Biochemist: The target is a nucleotidyltransferase from Cyanobacteriota, or perhaps one domain of it; enzymes of this family transfer nucleotide groups onto other molecules. The binder is a nanobody, and both chains are numbered sequentially from their first residue, so antibody numbering schemes do not apply.
Target sequence: MKIDELLHEKREKILQIAQKHGAYNVRIFDLGVQDKPQLDEEVDFLVNLEPERSLLDQGGLLMELRDLLGCEVYVFTEAGLQEDYRDRVLKEAIPV
Starting nanobody: EVQLVESGGGLVQAGGSLRLSCVASGITISRLIMAWYRQPPGNERDWVATIADDLTYYADSVKGRFTVSRDNAKNTLYLQMNSLEPEDTATYYCWDFQHRIWGQGTLVTVSS

In silico complex, binder last:
């Protein structure tokens, strides 16, 4: 199953898991060609976290989404994006 | 500059134990989601364990035998591996999900 089809199929569950961990504005993006290749079958999420949420929530969100999707998952906040690609990612990220 | 350096690998008999270390510099690991991965000879890297704050997660193949932990004062991530099996033979890497960097790896060889 293609990643985009999997994300479409699981969209409602992805949003439920995000809400559980205090994450909202759930987006996906492609880091694209950086000097280091991405792993096969990975999904990069960009989210906002409610102010009282912590690394525990971000880690829990990552692991639950990994379990749901059966592939490598990364979860970024806007502040966690490296400066080199922050503007591009913020511009190109697509809502789930 | 962010750097991760793994150590503690070696040759060990099946049923034995080994503790791997990953010393970080340029980052504070207590603020990060960290993981261990392993790459068996001729195969792709496989996820082993993840630690986020106080929570730990394990691949089914290592659950109950491996323990991930960290020492924030030493900025060091650990992997305690018990009841080792020949299938655990691999180069082990630590991983920083935020910066997406790998260490150089440490080889673990488990013999019968």
């Amino acid at each position: 199953m293609k990643i985009d089809e999997l994300l479409h199929e699981k969209r409602e569950k992805i949003l439920q898991i995000a809400q559980k961990h205090g994450a909202y504005n759930v987006r996906i993006f492609d880091l694209g060609v950086q000097d280091k290749p991405q792993l096969d079958e990975e999904v990069d999420f960009l989210v906002n976290l409610e102010p009282e949420r912590s690394l525990l929530d971000q880690g829990g969100l990552l692991m639950e989404l990994r379990d749901l999707l059966g592939c490598e998952v990364y979860v970024f906040t806007e502040a966690g994006l490296q400066e080199d690609y922050r503007d591009r990612v913020l511009k190109e990220a697509i809502p789930v | 500059e962010v750097q991760l350096v793994e150590s503690g690998g070696g040759l060990v008999q099946a049923g034995g134990s080994l503790r791997l270390s990953c010393v970080a510099s340029g980052i504070t690991i207590s603020r990060l989601i960290m993981a261990w991965y392993r790459q068996p000879p001729g195969n792709e890297r496989d996820w082993v364990a993840t630690i986020a704050d106080d929570l730990t997660y394990y691949a089914d193949s290592v659950k109950g035998r491996f323990t991930v932990s960290r020492d924030n004062a030493k900025n060091t991530l650990y992997l305690q591996m018990n009841s080792l099996e020949p299938e655990d033979t691999a180069t082990y890497y630590c991983w920083d999900f935020q910066h997406r960097i790998w260490g150089q790896g440490t080889l673990v060889t488990v013999s019968s």
What does the site look like?

Structural biologist: One side is a helix offering Leu55, Leu56, Gln58, Gly59, Gly60, Leu62, Met63 and Arg66. Beside it are strands with Asp44, Glu72, Tyr74 and Phe76, and loops that include Leu31, Asp35, Lys36, Pro37 and Gln82. So greasy patches lie next to acidic groups. The nanobody's CDR1 and CDR2 loops face mostly the helix, while CDR3 reaches the strands and loops. Every structure and every change in binding we discuss is a model's prediction, not an observation, and whether any of these designs really binds is unknown.

Biochemist: Start with Arg100Leu, in CDR3. The arginine packs against the target's Leu31 and Tyr74 and forms salt bridges with its Glu42 and Asp44. What happens when that charge goes?

Structural biologist: The mutation is predicted to be advantageous, and Leu100 enters the reference. The salt bridges disappear, but the leucine packs on Leu31, Val33, Tyr74 and Phe76 of the target. The binder's Trp102, just after CDR3, also gains a side-chain hydrogen bond to the backbone of the target's Asp35. A likely reason is that a nonpolar side chain suits this greasy patch better than a charged one, which must shed water to settle there.

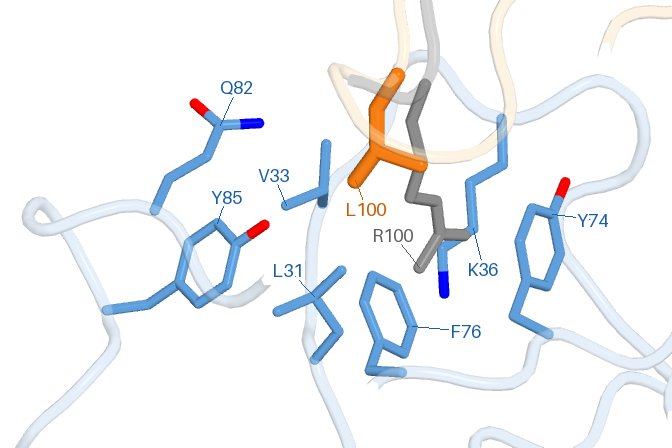
Arg100Leu in close-up, with the old side chain in gray, the new one in orange and target residues including Leu31, Val33, Tyr74 and Phe76 in blue. These views use one predicted model apiece and draw its polar contacts as dashes; the description keeps to bonds found in a majority of the models.

Biochemist: The next variant combines Ile29Leu, Asp53Leu and Phe97Tyr. Ile29 in CDR1 has no steady contact, Asp53 in CDR2 lies against the target's Leu55 and Leu56, and Phe97 in CDR3 packs on its Leu62 and Tyr74.

Structural biologist: Predicted binding is weaker, so the reference keeps Ile29, Asp53 and Phe97. The model finds no reliable placement for this variant, which leaves no new contacts to interpret. With three changes made at once, the loss cannot be assigned to any one of them.

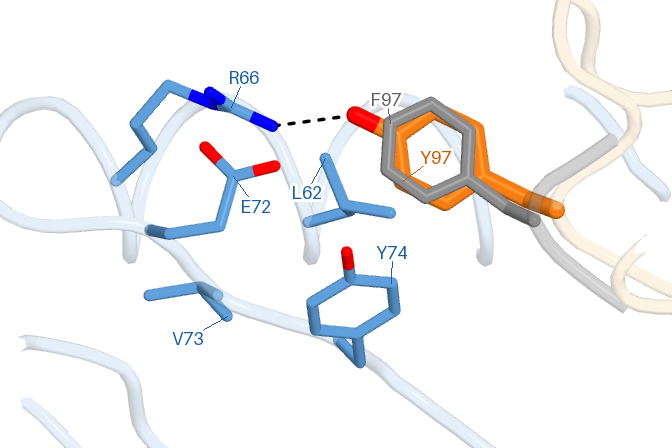
Phe97Tyr in close-up, with the target's Leu62 and Tyr74 among the residues drawn.

Biochemist: Then Ser30Tyr/Leu32Asn/Leu100Val. Ser30 and Leu32, both in CDR1, make only slight contact with the target's Leu55. Leu100 covers Leu31, Val33, Tyr74 and Phe76.

Structural biologist: This variant is predicted to be severely damaging, and the reference stays as it was. Again the complex has no trustworthy pose. Valine is smaller than leucine and may fill the patch around position 100 less well, but that is only a suspicion, since the two CDR1 mutations came along with it.

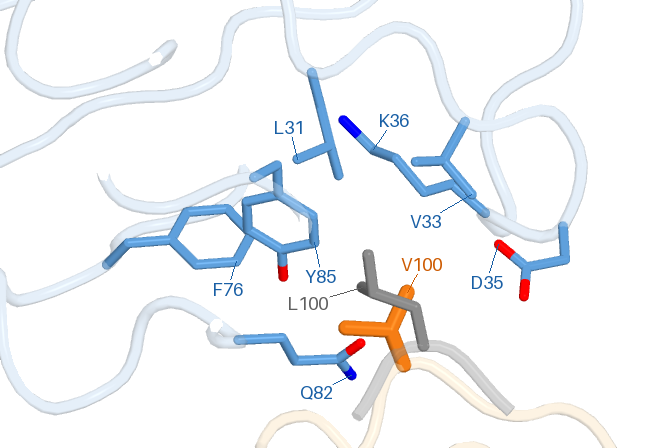
Leu100Val in close-up, with target residues including Leu31, Val33 and Phe76.

Biochemist: Consider Leu32Thr/Tyr57Trp/Phe97Tyr. Leu32 grazes the target's Leu55, Tyr57 in CDR2 packs on Met63, and Phe97 sits against Leu62 and Tyr74.

Structural biologist: The modelled interface improves, and all three mutations join Leu100 in the reference. Thr32 still only grazes Leu55, and Tyr97 keeps the contacts of the phenylalanine. Trp57 is the one that gains: it holds Met63 and now also covers Gly59 and Gly60. The larger aromatic surface may therefore help, although no variant here separates it from the other two changes.

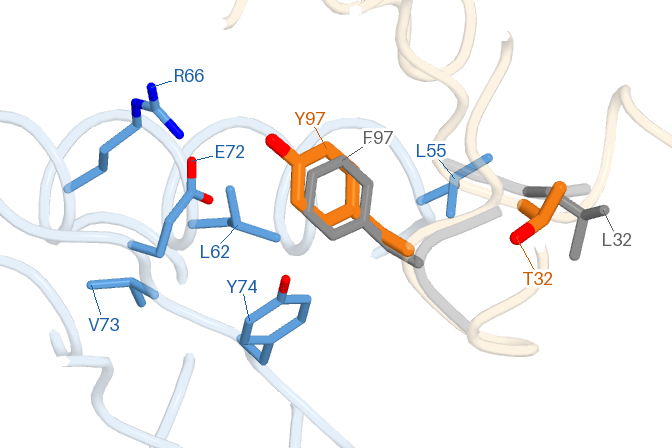
Leu32Thr and Phe97Tyr in close-up, with the target's Leu55, Leu62 and Tyr74 among the residues drawn.

Biochemist: Now Ala52Thr/Trp57Ser/Tyr97Phe. Ala52 in CDR2 lightly touches the target's Leu55, Leu56 and Gly59. Trp57 covers Gly59, Gly60 and Met63, and Tyr97 packs on Leu62 and Tyr74.

Structural biologist: Predicted affinity decreases sharply, and none of the three is kept. No dependable pose emerges. Serine is far too small to cover what the tryptophan covers, which is a plausible contribution to the loss, but the other two changes cannot be ruled out.

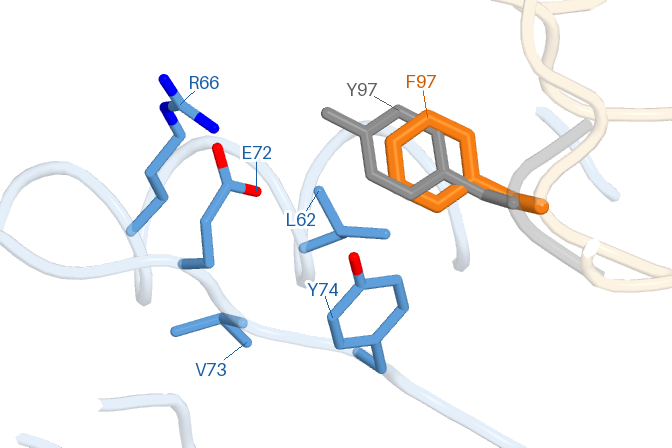
Tyr97Phe in close-up, with the variant laid onto the earlier design's pose and the target's Leu62 and Tyr74 among the residues drawn.

Biochemist: His99Asn is a single mutation in CDR3. The histidine's backbone hydrogen-bonds to the target's Gln82.

Structural biologist: It is predicted to be tolerated, with essentially no change in binding, so the reference retains His99. Asn99 only brushes Gln82 and the backbone hydrogen bond is gone, while Trp102 now packs on the target's Asp35. Both side chains are polar, which may be why the swap matters so little.

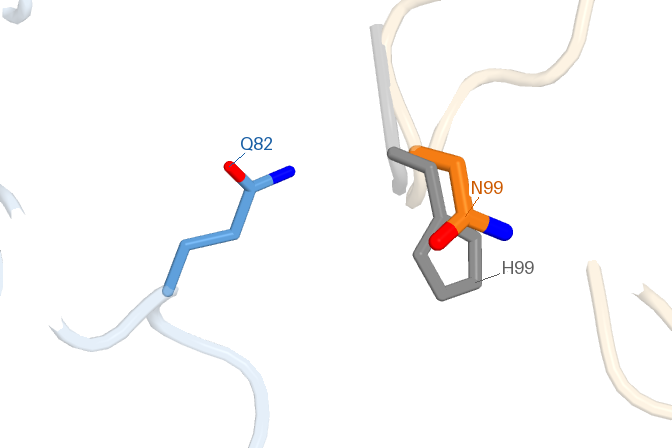
His99Asn in close-up, with the target's Gln82.

Biochemist: Arg31Lys, in CDR1, is also made alone. The arginine has only a slight contact with the target's Leu55.

Structural biologist: Predicted binding is stronger, and Lys31 is carried forward. The lysine touches Leu55 just as lightly and keeps the positive charge. Trp102 packs on Asp35 here too, but the same contact appeared with His99Asn without any gain, so it is a poor explanation. The contacts do not account for this improvement.

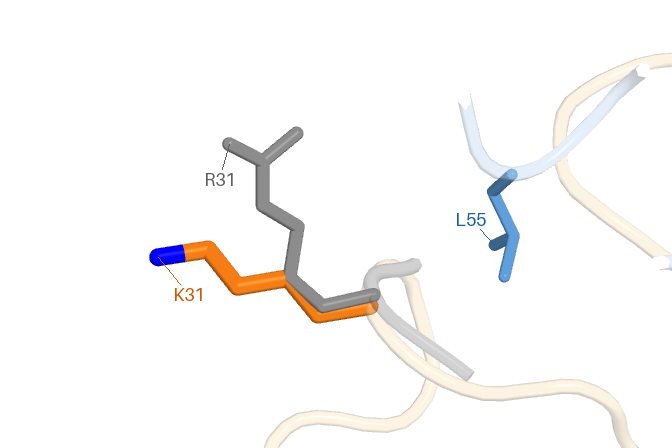
Arg31Lys in close-up, with the target's Leu55.

Biochemist: Next comes Asp54Ser/Trp57Tyr/His99Asn. Asp54 in CDR2 has no steady contact, Trp57 covers the target's Gly59, Gly60 and Met63, and His99 grazes Gln82.

Structural biologist: The modelled interface deteriorates, and the reference is unchanged. Ser54 lightly touches the target's Leu56, and the backbone of Asn99 hydrogen-bonds to Gln82. Tyr57 keeps Met63 but loses both glycines. That lost aromatic coverage may be the cost, though Asp54Ser is not excluded. His99Asn is a less likely culprit, having been neutral by itself.

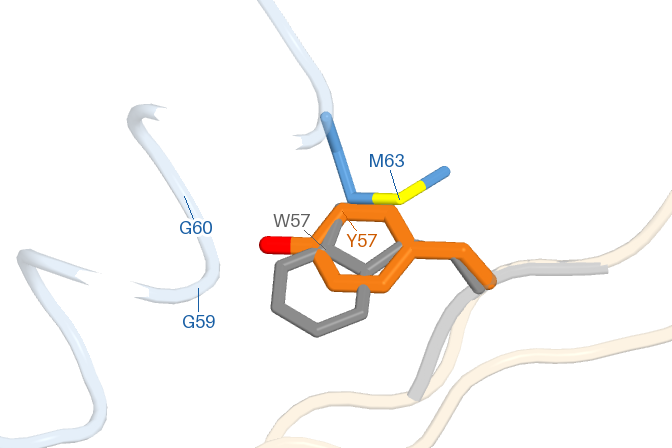
Trp57Tyr in close-up, with the target's Gly59, Gly60 and Met63.

Biochemist: Asp53Leu now stands alone. In the reference, Asp53 packs on the target's Leu56.

Structural biologist: This mutation is predicted to be damaging, so Asp53 remains. Leu53 actually packs on both Leu55 and Leu56 of the target, which looks like a gain on paper. The contacts do not explain the loss; they show only that more greasy contact is not automatically better.

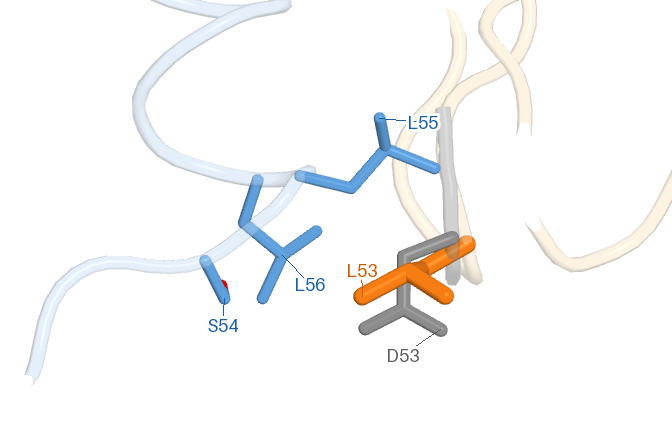
Asp53Leu in close-up, with the target's Ser54, Leu55 and Leu56.

Biochemist: And His99Asp? The histidine is just grazing the target's Gln82.

Structural biologist: Predicted binding is weaker, and His99 stays in the reference. The backbone of Asp99 does hydrogen-bond to Gln82, yet that does not rescue the variant. The new negative charge is a likely problem, because Gln82 is followed in the target's sequence by Glu83 and Asp84. Neutral asparagine, by contrast, was tolerated here.

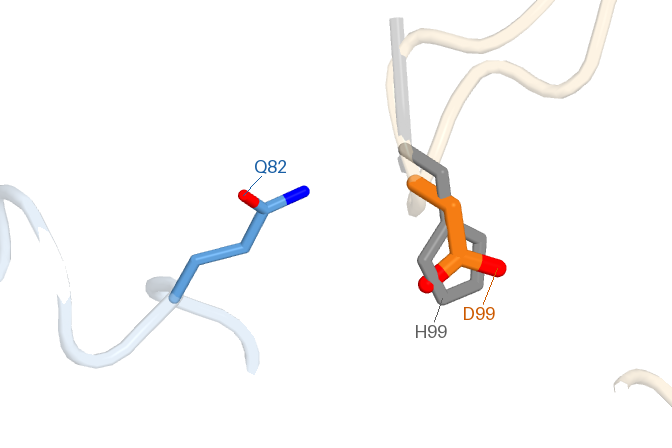
His99Asp in close-up, with the target's Gln82.

Biochemist: Take Leu55Ala/Tyr97Met/Leu100Ile. The binder's own Leu55, in CDR2, packs on the target's Leu56. Tyr97 lies on Leu62 and Tyr74, and Leu100 on Tyr74 and Phe76.

Structural biologist: The combination is predicted to be advantageous, and Ala55, Met97 and Ile100 all enter the reference. Ala55 barely reaches Leu56, while Met97 and Ile100 keep the contacts of the residues they replace. Around them, Trp95 gains a hydrogen bond to the target's Tyr74 but gives up its packing on Asp35 and Lys36, and Tyr37 no longer packs on Pro37. Nonpolar side chains at 97 and 100 fit the greasy surroundings, but the credit cannot be divided among the three mutations.

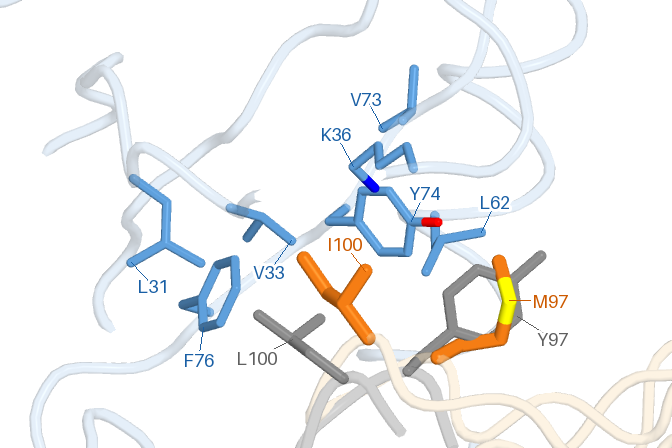
Tyr97Met and Leu100Ile in close-up, with target residues including Leu62, Tyr74 and Phe76.

Biochemist: What about Ser30Arg/Ile33Met/Met97Ile? Ser30 grazes the target's Leu55. Ile33 in CDR1 packs on Leu55, Gln58 and Gly59, and Met97 on Leu62 and Tyr74.

Structural biologist: Predicted affinity drops steeply, and the reference keeps all three original residues. There is no reliable pose to read. The variant changes two packing residues at once, along with a new charge at position 30, so it cannot say which change does the harm.

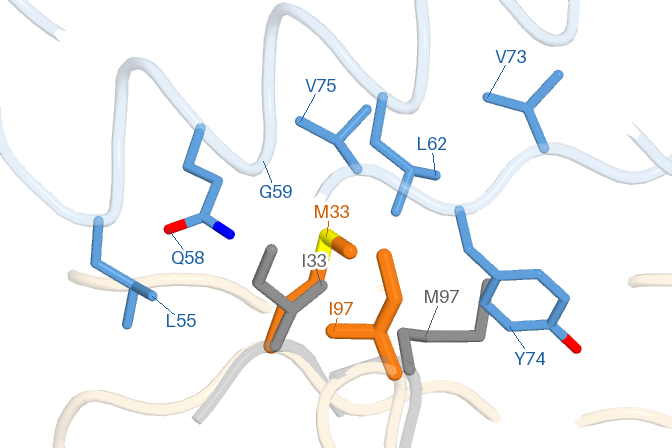
Ile33Met and Met97Ile in close-up, with the variant laid onto the earlier design's pose and target residues including Leu55, Gln58, Gly59, Leu62 and Tyr74.

Biochemist: Ile33Leu tests that CDR1 position by itself. The isoleucine sits on the target's Leu55, Gln58 and Gly59.

Structural biologist: It is predicted to be highly damaging, and Ile33 stays. Leu33 keeps Gly59 and picks up Leu62, but loses Leu55 and Gln58; Ala52 packs on Leu55 instead. The two side chains are equally greasy and equal in size, so their different branching probably matters at this spot.

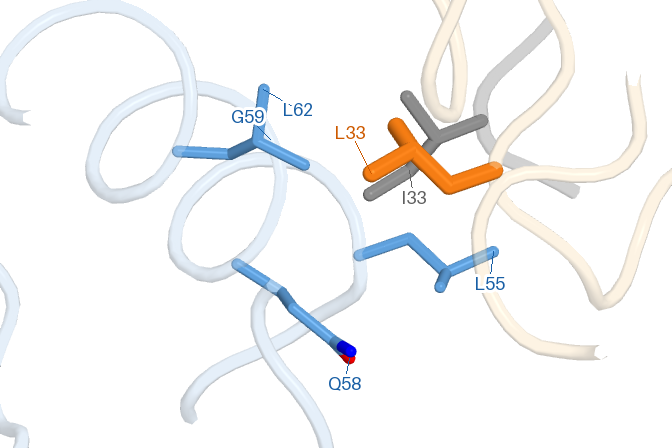
Ile33Leu in close-up, with the target's Leu55, Gln58, Gly59 and Leu62.

Biochemist: Ile33Ala trims the same residue, which still contacts Leu55, Gln58 and Gly59 in the reference.

Structural biologist: Predicted binding is much weaker, and the reference does not change. The model no longer places the complex with any confidence. Alanine is probably too small to fill the space the isoleucine occupies against the helix.

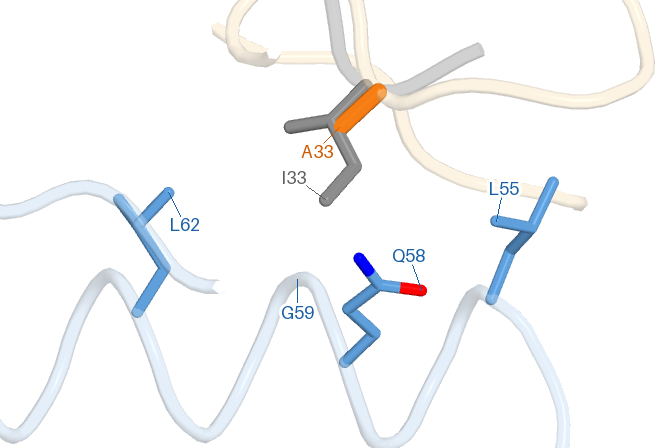
Ile33Ala in close-up, with the target's Leu55, Gln58, Gly59 and Leu62.

Biochemist: Now Thr50Tyr/Met97Arg/Ile100Tyr. Thr50 in CDR2 packs on the target's Met63, Met97 on Leu62 and Tyr74, and Ile100 on Tyr74 and Phe76.

Structural biologist: The modelled interface deteriorates badly, so none of these mutations is kept. Once more no pose can be trusted. A charged arginine is a poor match for the greasy surroundings of position 97, which may be part of the trouble, but the two bulky tyrosines are equally under suspicion.

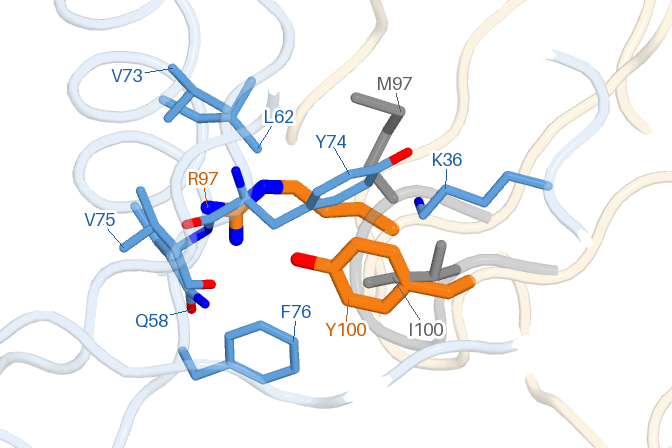
Met97Arg and Ile100Tyr in close-up, with the variant laid onto the earlier design's pose and target residues including Leu62, Tyr74 and Phe76.

Biochemist: Thr32Phe/Ile33Ala/His99Asn brings Ala33 back in new company. Thr32 grazes the target's Leu55, Ile33 holds Leu55, Gln58 and Gly59, and His99 brushes Gln82.

Structural biologist: This too is predicted to be severely damaging, and the reference stands. The pose is again unreliable. Ile33Ala alone was enough to cause a loss of this kind, so it probably contributes here; the effect of Phe32 stays hidden.

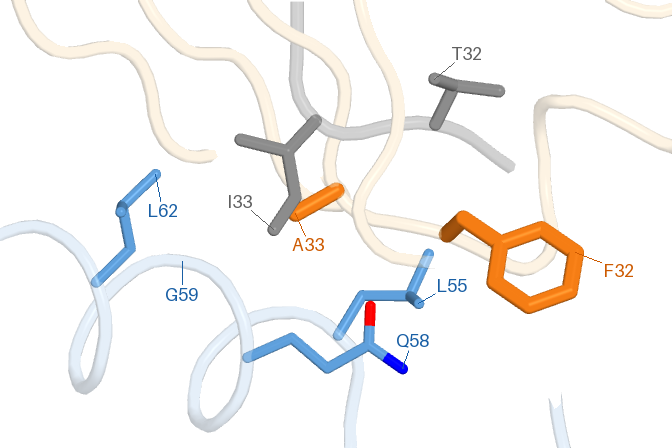
Thr32Phe and Ile33Ala in close-up, with the target's Leu55, Gln58, Gly59 and Leu62.

Biochemist: Thr32Val/His99Asn/Ile100Arg returns an arginine to position 100. Thr32 grazes the target's Leu55, His99 brushes Gln82, and Ile100 packs on Tyr74 and Phe76.

Structural biologist: Predicted binding is weaker, and the reference keeps Thr32, His99 and Ile100. Arg100 regains its salt bridges with the target's Glu42 and Asp44 and packs on Leu31 and Phe76. Asn99 hydrogen-bonds to Gln82 through both its backbone and its side chain, and Val32 still only grazes Leu55. More polar contacts, then, but no predicted benefit. This agrees with Arg100Leu, where losing the same salt bridges came with a gain, so the cost of burying charge may again outweigh them.

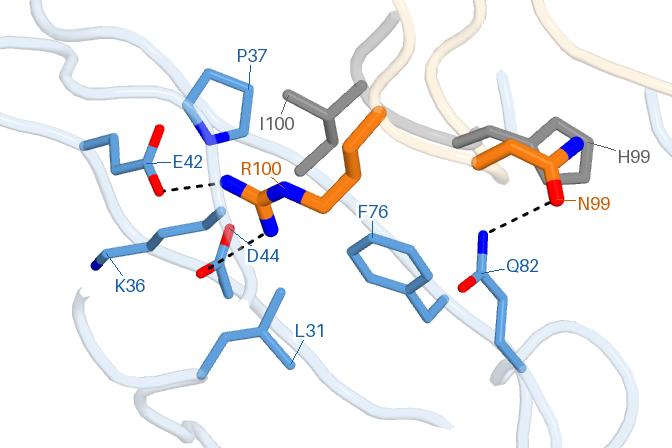
His99Asn and Ile100Arg in close-up, with target residues including Leu31, Glu42, Asp44, Phe76 and Gln82.

Biochemist: Which design stands as the overall best, and how does it compare with the start?

Structural biologist: It is the reference that took in Ala55, Met97 and Ile100. Relative to the start it carries Arg31Lys/Leu32Thr/Leu55Ala/Tyr57Trp/Phe97Met/Arg100Ile. Its predicted binding is much stronger than the starting design's, and its modelled interface is confident.
Best design: EVQLVESGGGLVQAGGSLRLSCVASGITISKTIMAWYRQPPGNERDWVATIADDATWYADSVKGRFTVSRDNAKNTLYLQMNSLEPEDTATYYCWDMQHIIWGQGTLVTVSS

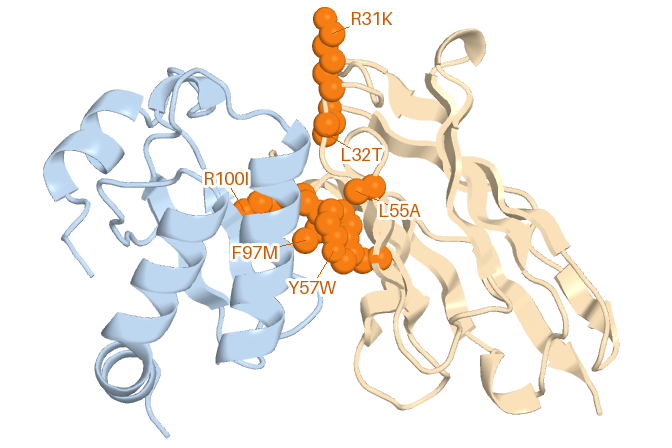
The whole complex of the best design, with the target in pale blue, the binder in pale orange and the side chains that differ from the start as orange spheres.

Biochemist: So what does this target want from a binder?

Structural biologist: The predictions favor a greasy, well-fitted core with few buried charges. Position 33 is the clearest case: isoleucine against the target's Leu55, Gln58 and Gly59, since leucine and alanine each fail badly on their own. Position 100 favors leucine or isoleucine on Tyr74 and Phe76, and arginine is disfavored despite its salt bridges. Position 57 appears to want tryptophan over Gly59, Gly60 and Met63, though it was never tested alone. Position 97 accepts phenylalanine, tyrosine or methionine against Leu62 and Tyr74; isoleucine and arginine appear only in failed combinations, so their own effects are open.

Biochemist: And around the edges?

Structural biologist: Keep Asp53, because leucine is predicted to be worse despite packing on more of the target. At 99, histidine or asparagine is favored over aspartate, which adds negative charge beside an acidic stretch. Lysine is preferred to arginine at 31, for reasons the contacts do not reveal. Thr32 and Ala55 came in with other mutations, so their own value is uncertain. Above all, the predictions warn against counting contacts: several variants gain hydrogen bonds, salt bridges or packing and still come out weaker.